Designing a minibinder for a putative pterin-4-alpha-carbinolamine dehydratase

The binder covers one face of a helix in this putative pterin-4-alpha-carbinolamine dehydratase from Geodermatophilaceae, along with a neighboring strand and loop. The surface is hydrophobic at one end and increasingly acidic toward the other. All structures and binding effects here are inferred by computation, not observed.

Target sequence: MGAAEVAAALAGLPAWQGDEHGISRSRRFPSMLAAAEAVVEIAAEADEMDHHPDVDLRYRTMHVGLTTHDVGGVTELDLRLAREIDRVLGEDQGPRALDRTDEQRTRARRPPAQPGSGA

Starting binder sequence: SEEEKLQEEILEKLKEYAEPAFKIIRNLRNGMSIEEAKKQLEELKEEMEKKNEGKSPNSLEVQIGEAVLRALEKVIERREERS

Structure prediction before any mutation:
């Protein structure tokens, strides 16, 4: 999708940031187990859609990235999955509000792309 | 470290407990009826109760199993609302 289309879509996704190359959000959880439970729910939605996010879980902080790698940019599938992820994570503030402390250290990318997914 | 060890345990239990639920999700995508998916969800609940018999509610197995079942329930409910 083009930059203007992605920017318009992001207006309806206040927890997400990015551009036509990719969008992302974060959330900090009260425990690592709570974060893992959210990963399960996100993976279930991704499997149902057959479209998967980049997920990086470091202790209690989850960073989620969306792009369609074959296209090299954001697609309608990414936007649909972003809405489902918002249902799982809530519509709280994005990385800017939660990541100030954790972002100072690192946002190391370690996505357990999807637990239990098989071909 | 202690946090890395906990992460590894959680991931191991996720693989063990999530596989049957995600199979149901993929079957739903491939045409399984909602009624059959609900039946299989109830069977999975019973199987997990047996698997976790005698374990503390705070154990990783019980908590992971409940998260897996909750995720499957949500998928089925959203699909049913669209039916």
């Amino acid at each position: 999708m083009g930059a203007a289309e992605v920017a318009a879509a992001l207006a309806g996704l206040p927890a997400w940031q990015g551009d036509e190359h990719g969008i992302s959000r974060s959330r900090r959880f009260p425990s690592m187990l709570a974060a893992a439970e959210a990963v399960v729910e996100i993976a279930a939605e991704a499997d149902e859609m057959d479209h998967h996010p980049d997920v990086d879980l470091r202790y209690r902080t989850m960073h989620v990235g969306l792009t369609t790698h074959d296209v090299g940019g954001v697609t309608e599938l990414d936007l649909r999955l972003a809405r489902e992820i918002d249902r799982v994570l809530g519509e709280d503030q994005g990385p800017r509000a939660l990541d100030r402390t954790d972002e100072q250290r690192t946002r190391a990318r370690r996505p357990p792309a999807q637990p239990g997914s098989g071909a | 470290s202690e946090e890395e060890k906990l992460q590894e345990e959680i991931l191991e239990k996720l693989k063990e407990y999530a596989e049957p639920a995600f199979k149901i999700i993929r079957n739903l995508r491939n045409g399984m009826s909602i009624e059959e998916a609900k039946k299989q969800l109830e069977e999975l609940k019973e199987e997990m109760e047996k698997k976790n018999e005698g374990k503390s509610p705070n154990s990783l197995e019980v908590q992971i199993g409940e998260a897996v079942l909750r995720a499957l329930e949500k998928v089925i409910e959203r699909r049913e609302e669209r039916s």

The 83-residue binder meets the target with its first and third helices. Each variant makes swaps in the running best, initially the starting binder, and is compared with it.

Is predicted binding preserved, improved or reduced following Leu14→Phe/Arg29→His/Arg70→Tyr/Arg78→Tyr? Reduced, and the variant has no reliable placement. Leu14 had rested on target Ala36 and Val40, Arg29 had hydrogen-bonded to the target's Asp47 backbone, and Arg78 had formed salt bridges with target Glu45 and Glu84. Removing arginines beside an acidic surface may hurt, as may crowding at position 14. The starting binder stays.

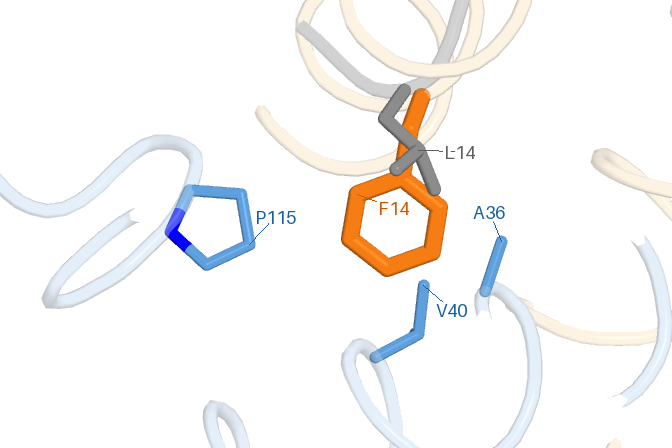
Leu14→Phe overlaid on the earlier pose near target Ala36 and Val40, with the old side chain gray, the new one orange and target residues blue. In every panel, a dashed line is a polar contact in that particular model; a bond that most other predictions lack is treated as absent in the text.

Is modelled binding impaired by Gln7→Phe/Ile10→Phe/Phe22→Leu/Ile64→Val? Not at all; it is enhanced, and this becomes the running best. The binder shifts, and its first-helix position 7 moves from target Met32 to Leu57, Arg58 and Tyr59. Phe10 covers target Met32 and Ala36, where isoleucine met Met32 and Leu33. The smaller Leu22 and Val64 only graze the target. Aromatic rings plausibly cover the hydrophobic end better, though no swap is tested alone.

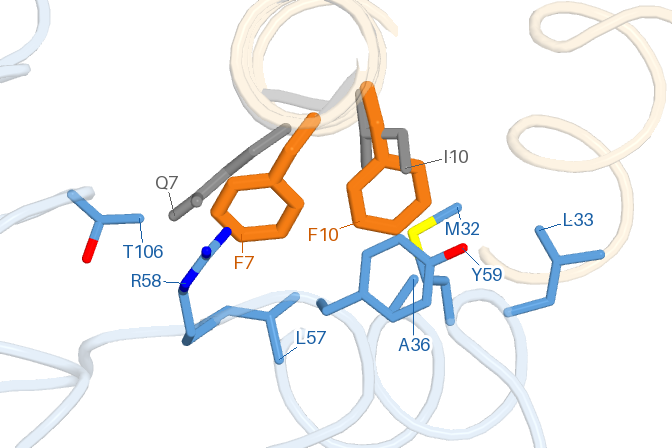
Gln7→Phe/Ile10→Phe near target Met32, Leu33, Ala36 and Leu57 to Tyr59.

True or false: Leu11→Met/Glu73→Phe/Ile76→Leu strengthens predicted binding. True, it improves, and all three swaps carry forward. The longer, flexible Met11 settles against target Leu57, which leucine only brushed, while Phe7 leaves that residue. Phe10 gains target Leu33, and Leu22 settles on target Ala43 and Ala44. Third-helix positions 73 and 76 make no lasting target contact before or after, so any contribution from them is probably indirect.

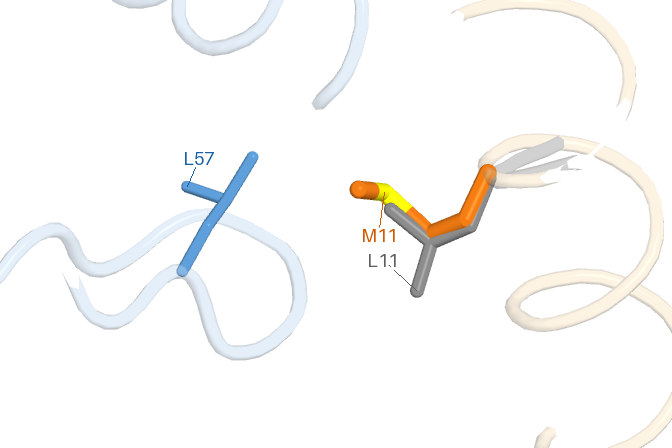
Leu11→Met beside target Leu57.

Does Arg29→Lys preserve, improve or reduce computed binding? It improves it, giving a new running best. Near the end of the first helix, lysine keeps the hydrogen bond to the target's Asp47 backbone but gives up arginine's contacts with Glu48 and Asp50, including the Asp50 salt bridge. Binder Arg79 gains a hydrogen bond to the target's Ala44 backbone. These contacts do not clearly explain the gain.

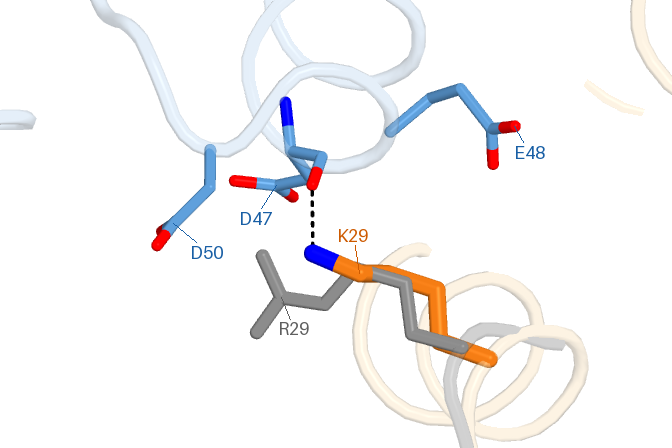
Arg29→Lys with target Asp47, Glu48 and Asp50.

Is predicted binding impaired by Gly65→Ala? No, it is preserved, and the running best stays. Alanine generally suits a helix better than glycine, but neither holds a target contact at this third-helix position. New salt bridges from binder Arg79 to target Glu45 and binder Arg82 to target Glu84 bring no clear benefit.

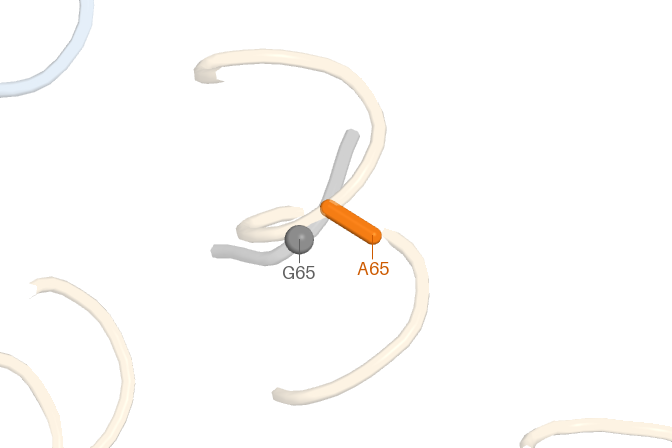
Gly65→Ala, with no target residue close enough to draw.

True or false: Leu6→Tyr/Ala18→Gly/Glu53→Lys strengthens modelled binding. False; it is essentially unchanged, and the swaps are not kept. Tyr6 reaches target Met32, which leucine no longer held, while Gly18 loses alanine's faint touch on target Val40. Binder loop position 53 stays out of the interface. The effects may be small, or may cancel.

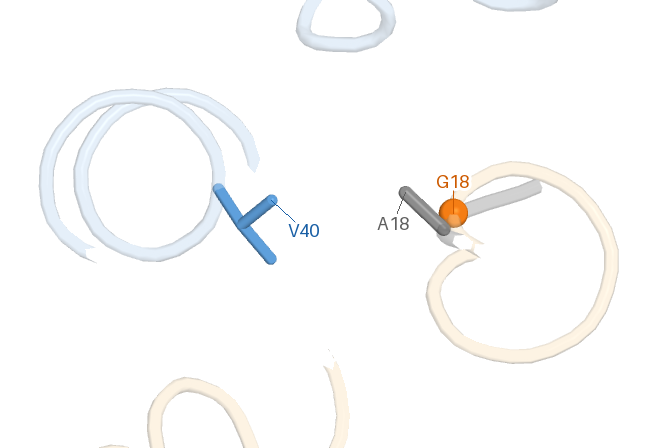
Ala18→Gly near target Val40.

Is predicted binding preserved, improved or reduced following Phe10→Glu? Greatly reduced, with no dependable pose remaining. The ring had covered target Met32, Leu33 and Ala36. Glutamate probably fails because this nonpolar patch cannot compensate for burying a charge.

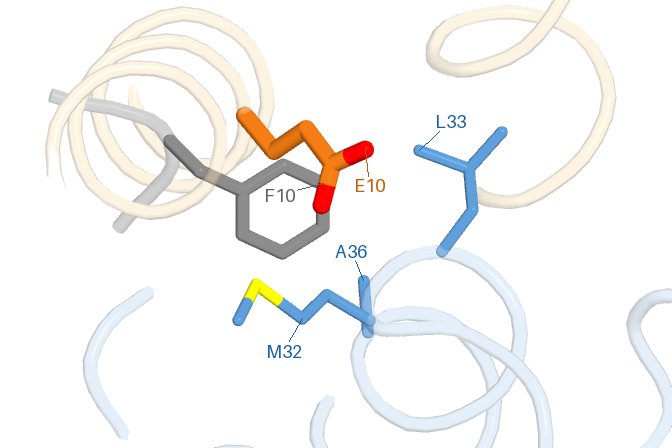
Phe10→Glu beside target Met32, Leu33 and Ala36.

Is computed binding impaired by Glu3→Ile/Glu4→Tyr/Ala71→Asn? Yes, severely, and the binder's placement becomes uncertain. Glu3 had lain against target Tyr59, which Glu4 grazed. In the third helix, Ala71 had fitted against target Glu37 and Val40. A larger polar group may not fit there, though the other swaps could share the blame.

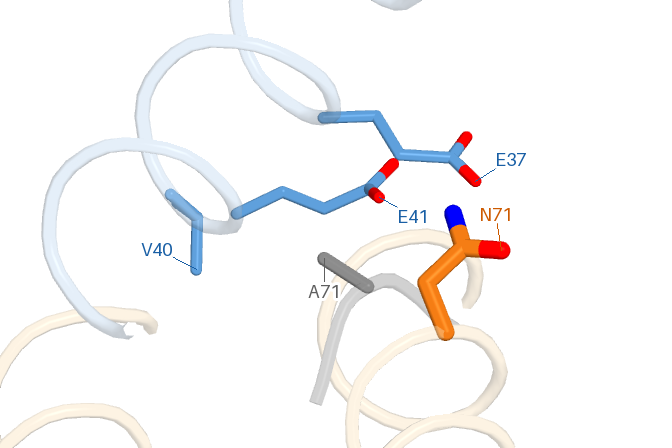
Ala71→Asn near target Glu37, Val40 and Glu41.

True or false: Phe7→Met/Lys74→Glu/Arg79→Leu strengthens predicted binding. False; it gets much weaker, and no trustworthy complex emerges. Phe7 had covered target Met32, Arg58 and Tyr59. Lys74 had paired with target Glu37 and Glu41, and Arg79 with target Glu48. Glu74 would likely repel its acidic neighbors, and Leu79 cannot form a salt bridge.

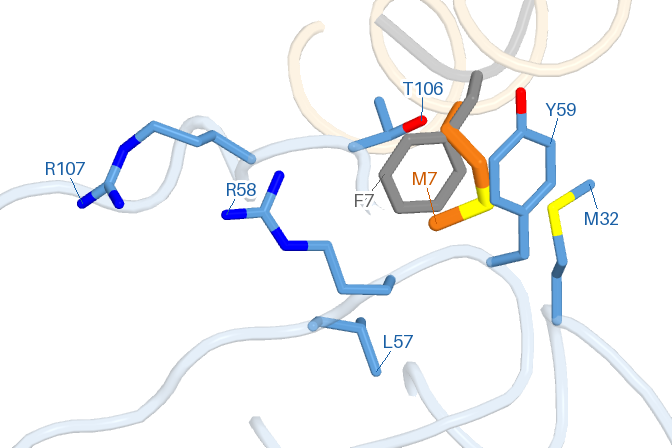
Phe7→Met near target Met32, Leu57, Arg58 and Tyr59.

Does Gln63→Leu/Ala71→Lys/Arg79→Lys preserve, improve or reduce modelled binding? It reduces it sharply, leaving no convincing pose. Gln63 had rested on target Leu33, and Arg79 had reached the target's Ala44 backbone as well as Glu48. Lysine at 71 might seem suited to the nearby glutamates, but may be too long for alanine's spot against target Val40. Its share of the loss is unknown.

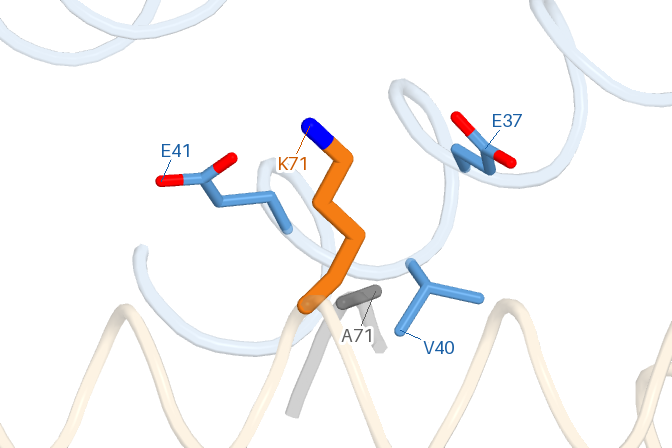
Ala71→Lys near target Glu37, Val40 and Glu41.

Is predicted binding impaired by Phe7→Ser/Phe10→Ile/Arg79→Lys? Yes, heavily. Ser7 trades the ring's broad coverage for a hydrogen bond to the target's Leu57 backbone, Ile10 retains only target Met32, and Met11 leaves target Leu57. Lys79 pairs with target Glu45 and Glu48 but loses the Ala44 backbone bond. The new polar contacts apparently cannot replace the lost packing.

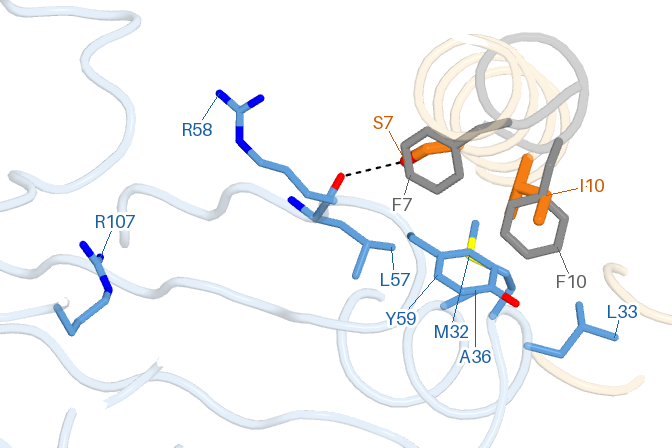
Phe7→Ser/Phe10→Ile near target Met32, Leu33, Ala36 and Leu57 to Tyr59.

True or false: Phe7→Leu/Phe10→Met/Arg26→Gln strengthens computed binding. False; it gets weaker. Leu7 meets target Met32, Leu57 and Arg58 but misses Tyr59, while Met10 keeps phenylalanine's partners. Gln26 still touches target Asp47, without the salt bridge. Retaining hydrophobic coverage may explain why the loss is smaller than with serine and isoleucine.

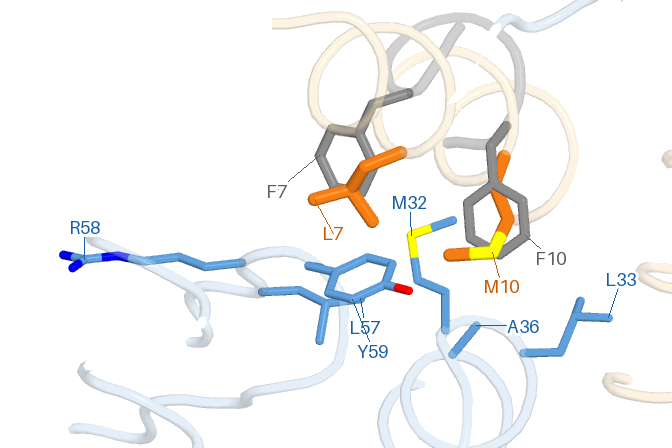
Phe7→Leu/Phe10→Met near target Met32, Leu33, Ala36 and Leu57 to Tyr59.

Is predicted binding preserved, improved or reduced following Glu3→Ile/Phe7→Leu/Leu72→Ile/Arg82→Gln? Reduced by a wide margin. Ile3 loses target Tyr59, Leu7 holds only target Met32, and Met11 leaves target Leu57, so the binder seems to release the strand. The backbone hydrogen bonds made by Lys29 and Arg79 also disappear. Ile72 still meets target Val40, and Gln82 removes a like charge near target Arg87, without rescuing the variant.

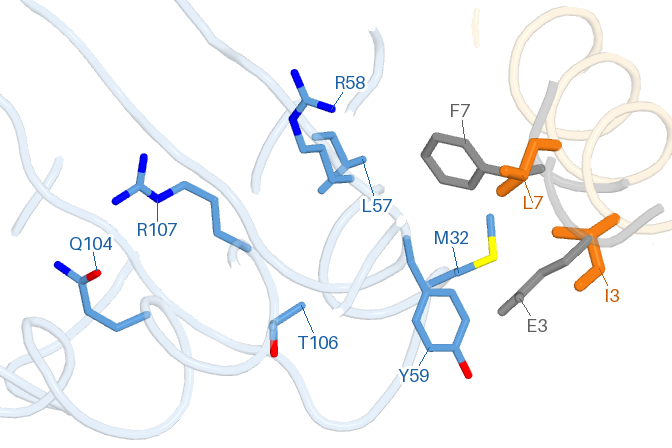
Glu3→Ile/Phe7→Leu near target Met32, Leu57, Arg58 and Tyr59.

Is modelled binding impaired by Phe10→Leu/Lys29→Pro/Ala67→Lys/Ala71→Lys? Yes, drastically, and the pose is no longer reliable. Leucine offers less surface to the target's Met32 patch, and proline can disrupt the first helix while removing lysine's bond to target Asp47. The new lysines replace small side chains facing target Leu33, Glu37 and Val40. Any of these changes could contribute.

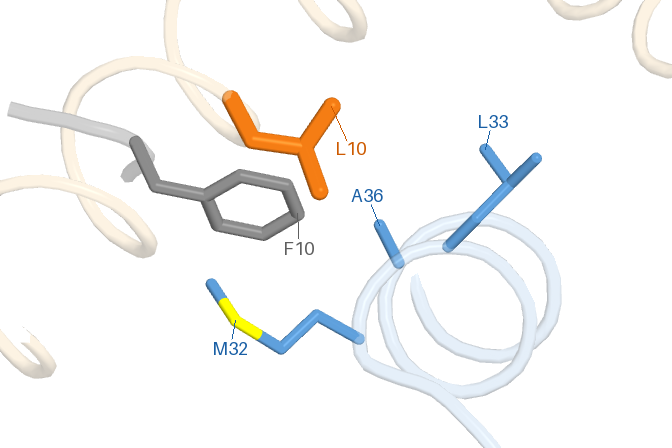
Phe10→Leu beside target Met32, Leu33 and Ala36.

True or false: Phe7→Asn/Val75→Leu/Arg79→Lys strengthens predicted binding. False; it gets far weaker. Like serine, Asn7 bonds to the target's Leu57 backbone in place of the ring's packing. Valine at 75 had fitted against target Glu41 and Ala44, whereas leucine only skims Ala44 and Glu45. Lys79 keeps the salt bridge to target Glu48 but loses the Ala44 backbone bond. Looser packing at both ends is a plausible cause.

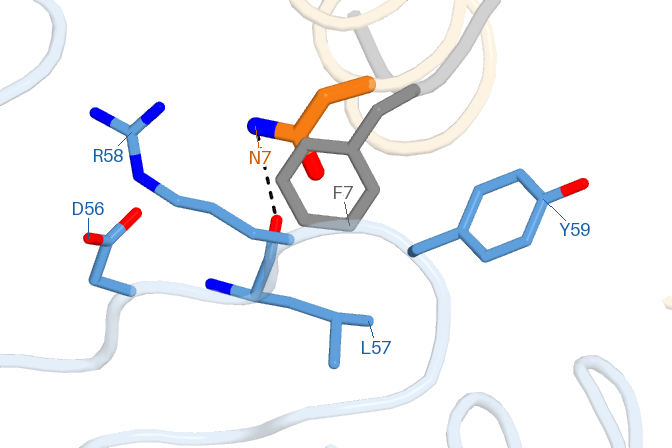
Phe7→Asn near target Asp56, Leu57, Arg58 and Tyr59.

Does Phe10→Arg preserve, improve or reduce computed binding? It reduces it greatly, with no credible placement. Since glutamate also fails here, the patch formed by target Met32, Leu33 and Ala36 appears to reject charge of either sign.

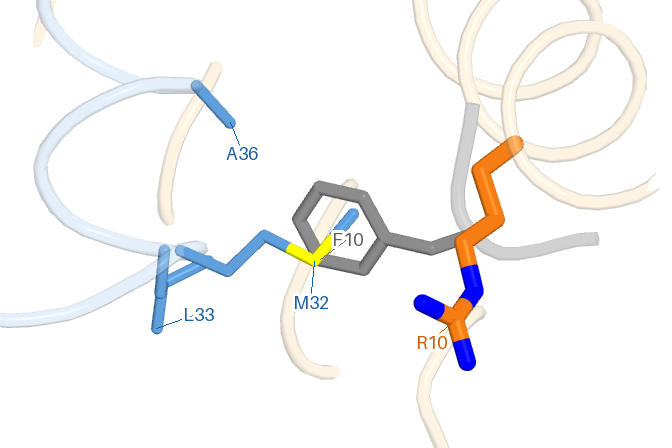
Phe10→Arg beside target Met32, Leu33 and Ala36.

Is predicted binding impaired by Leu22→Arg? Yes, badly, and no dependable pose is found. This first-helix leucine had lain on target Ala43 and Ala44. Although target Asp47 is nearby, the spot itself seems to need a nonpolar side chain, as phenylalanine and leucine both provide.

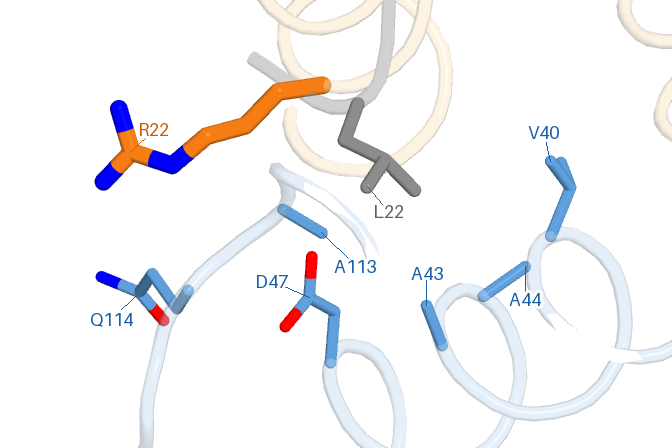
Leu22→Arg near target Val40, Ala43, Ala44 and Asp47.

The best design overall is the running best reached with Arg29→Lys, which also carries Gln7→Phe/Ile10→Phe/Leu11→Met/Phe22→Leu/Ile64→Val/Glu73→Phe/Ile76→Leu. It is predicted to bind far better than the starting binder, and its interface is modelled with confidence.

Final binder sequence: SEEEKLFEEFMEKLKEYAEPALKIIRNLKNGMSIEEAKKQLEELKEEMEKKNEGKSPNSLEVQVGEAVLRALFKVLERREERS

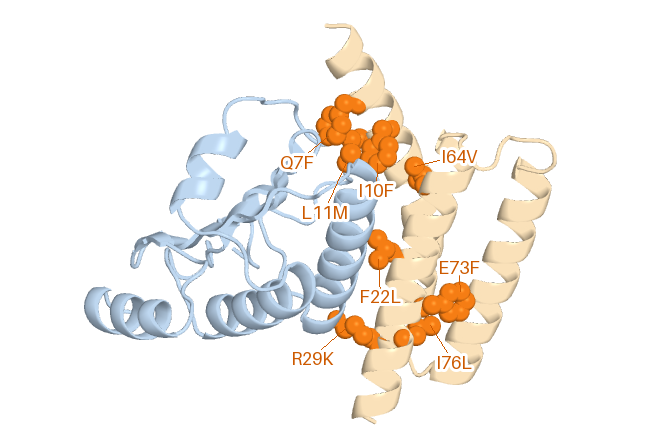
The final complex, with the target pale blue, the binder pale orange and side chains that differ from the start as orange spheres.

The predictions favor hydrophobic coverage from the binder's first helix: phenylalanine at 7 over target Met32, Arg58 and Tyr59, phenylalanine at 10 over Met32, Leu33 and Ala36, methionine at 11 on Leu57, and leucine at 22 on Ala43 and Ala44. They also favor compact Ala71 and Val75 against the target helix, and positive side chains along its acidic residues: binder Arg26 and Lys29 at Asp47, Lys74 at Glu37 and Glu41, and Arg79 at Glu48.

The clearest things to avoid, according to the predictions, are a charge at binder position 10 and arginine at 22, both tested alone. Small polar residues at 7, larger ones at 71 and an acid at 74 also look unfavorable, but that evidence comes only from combined swaps.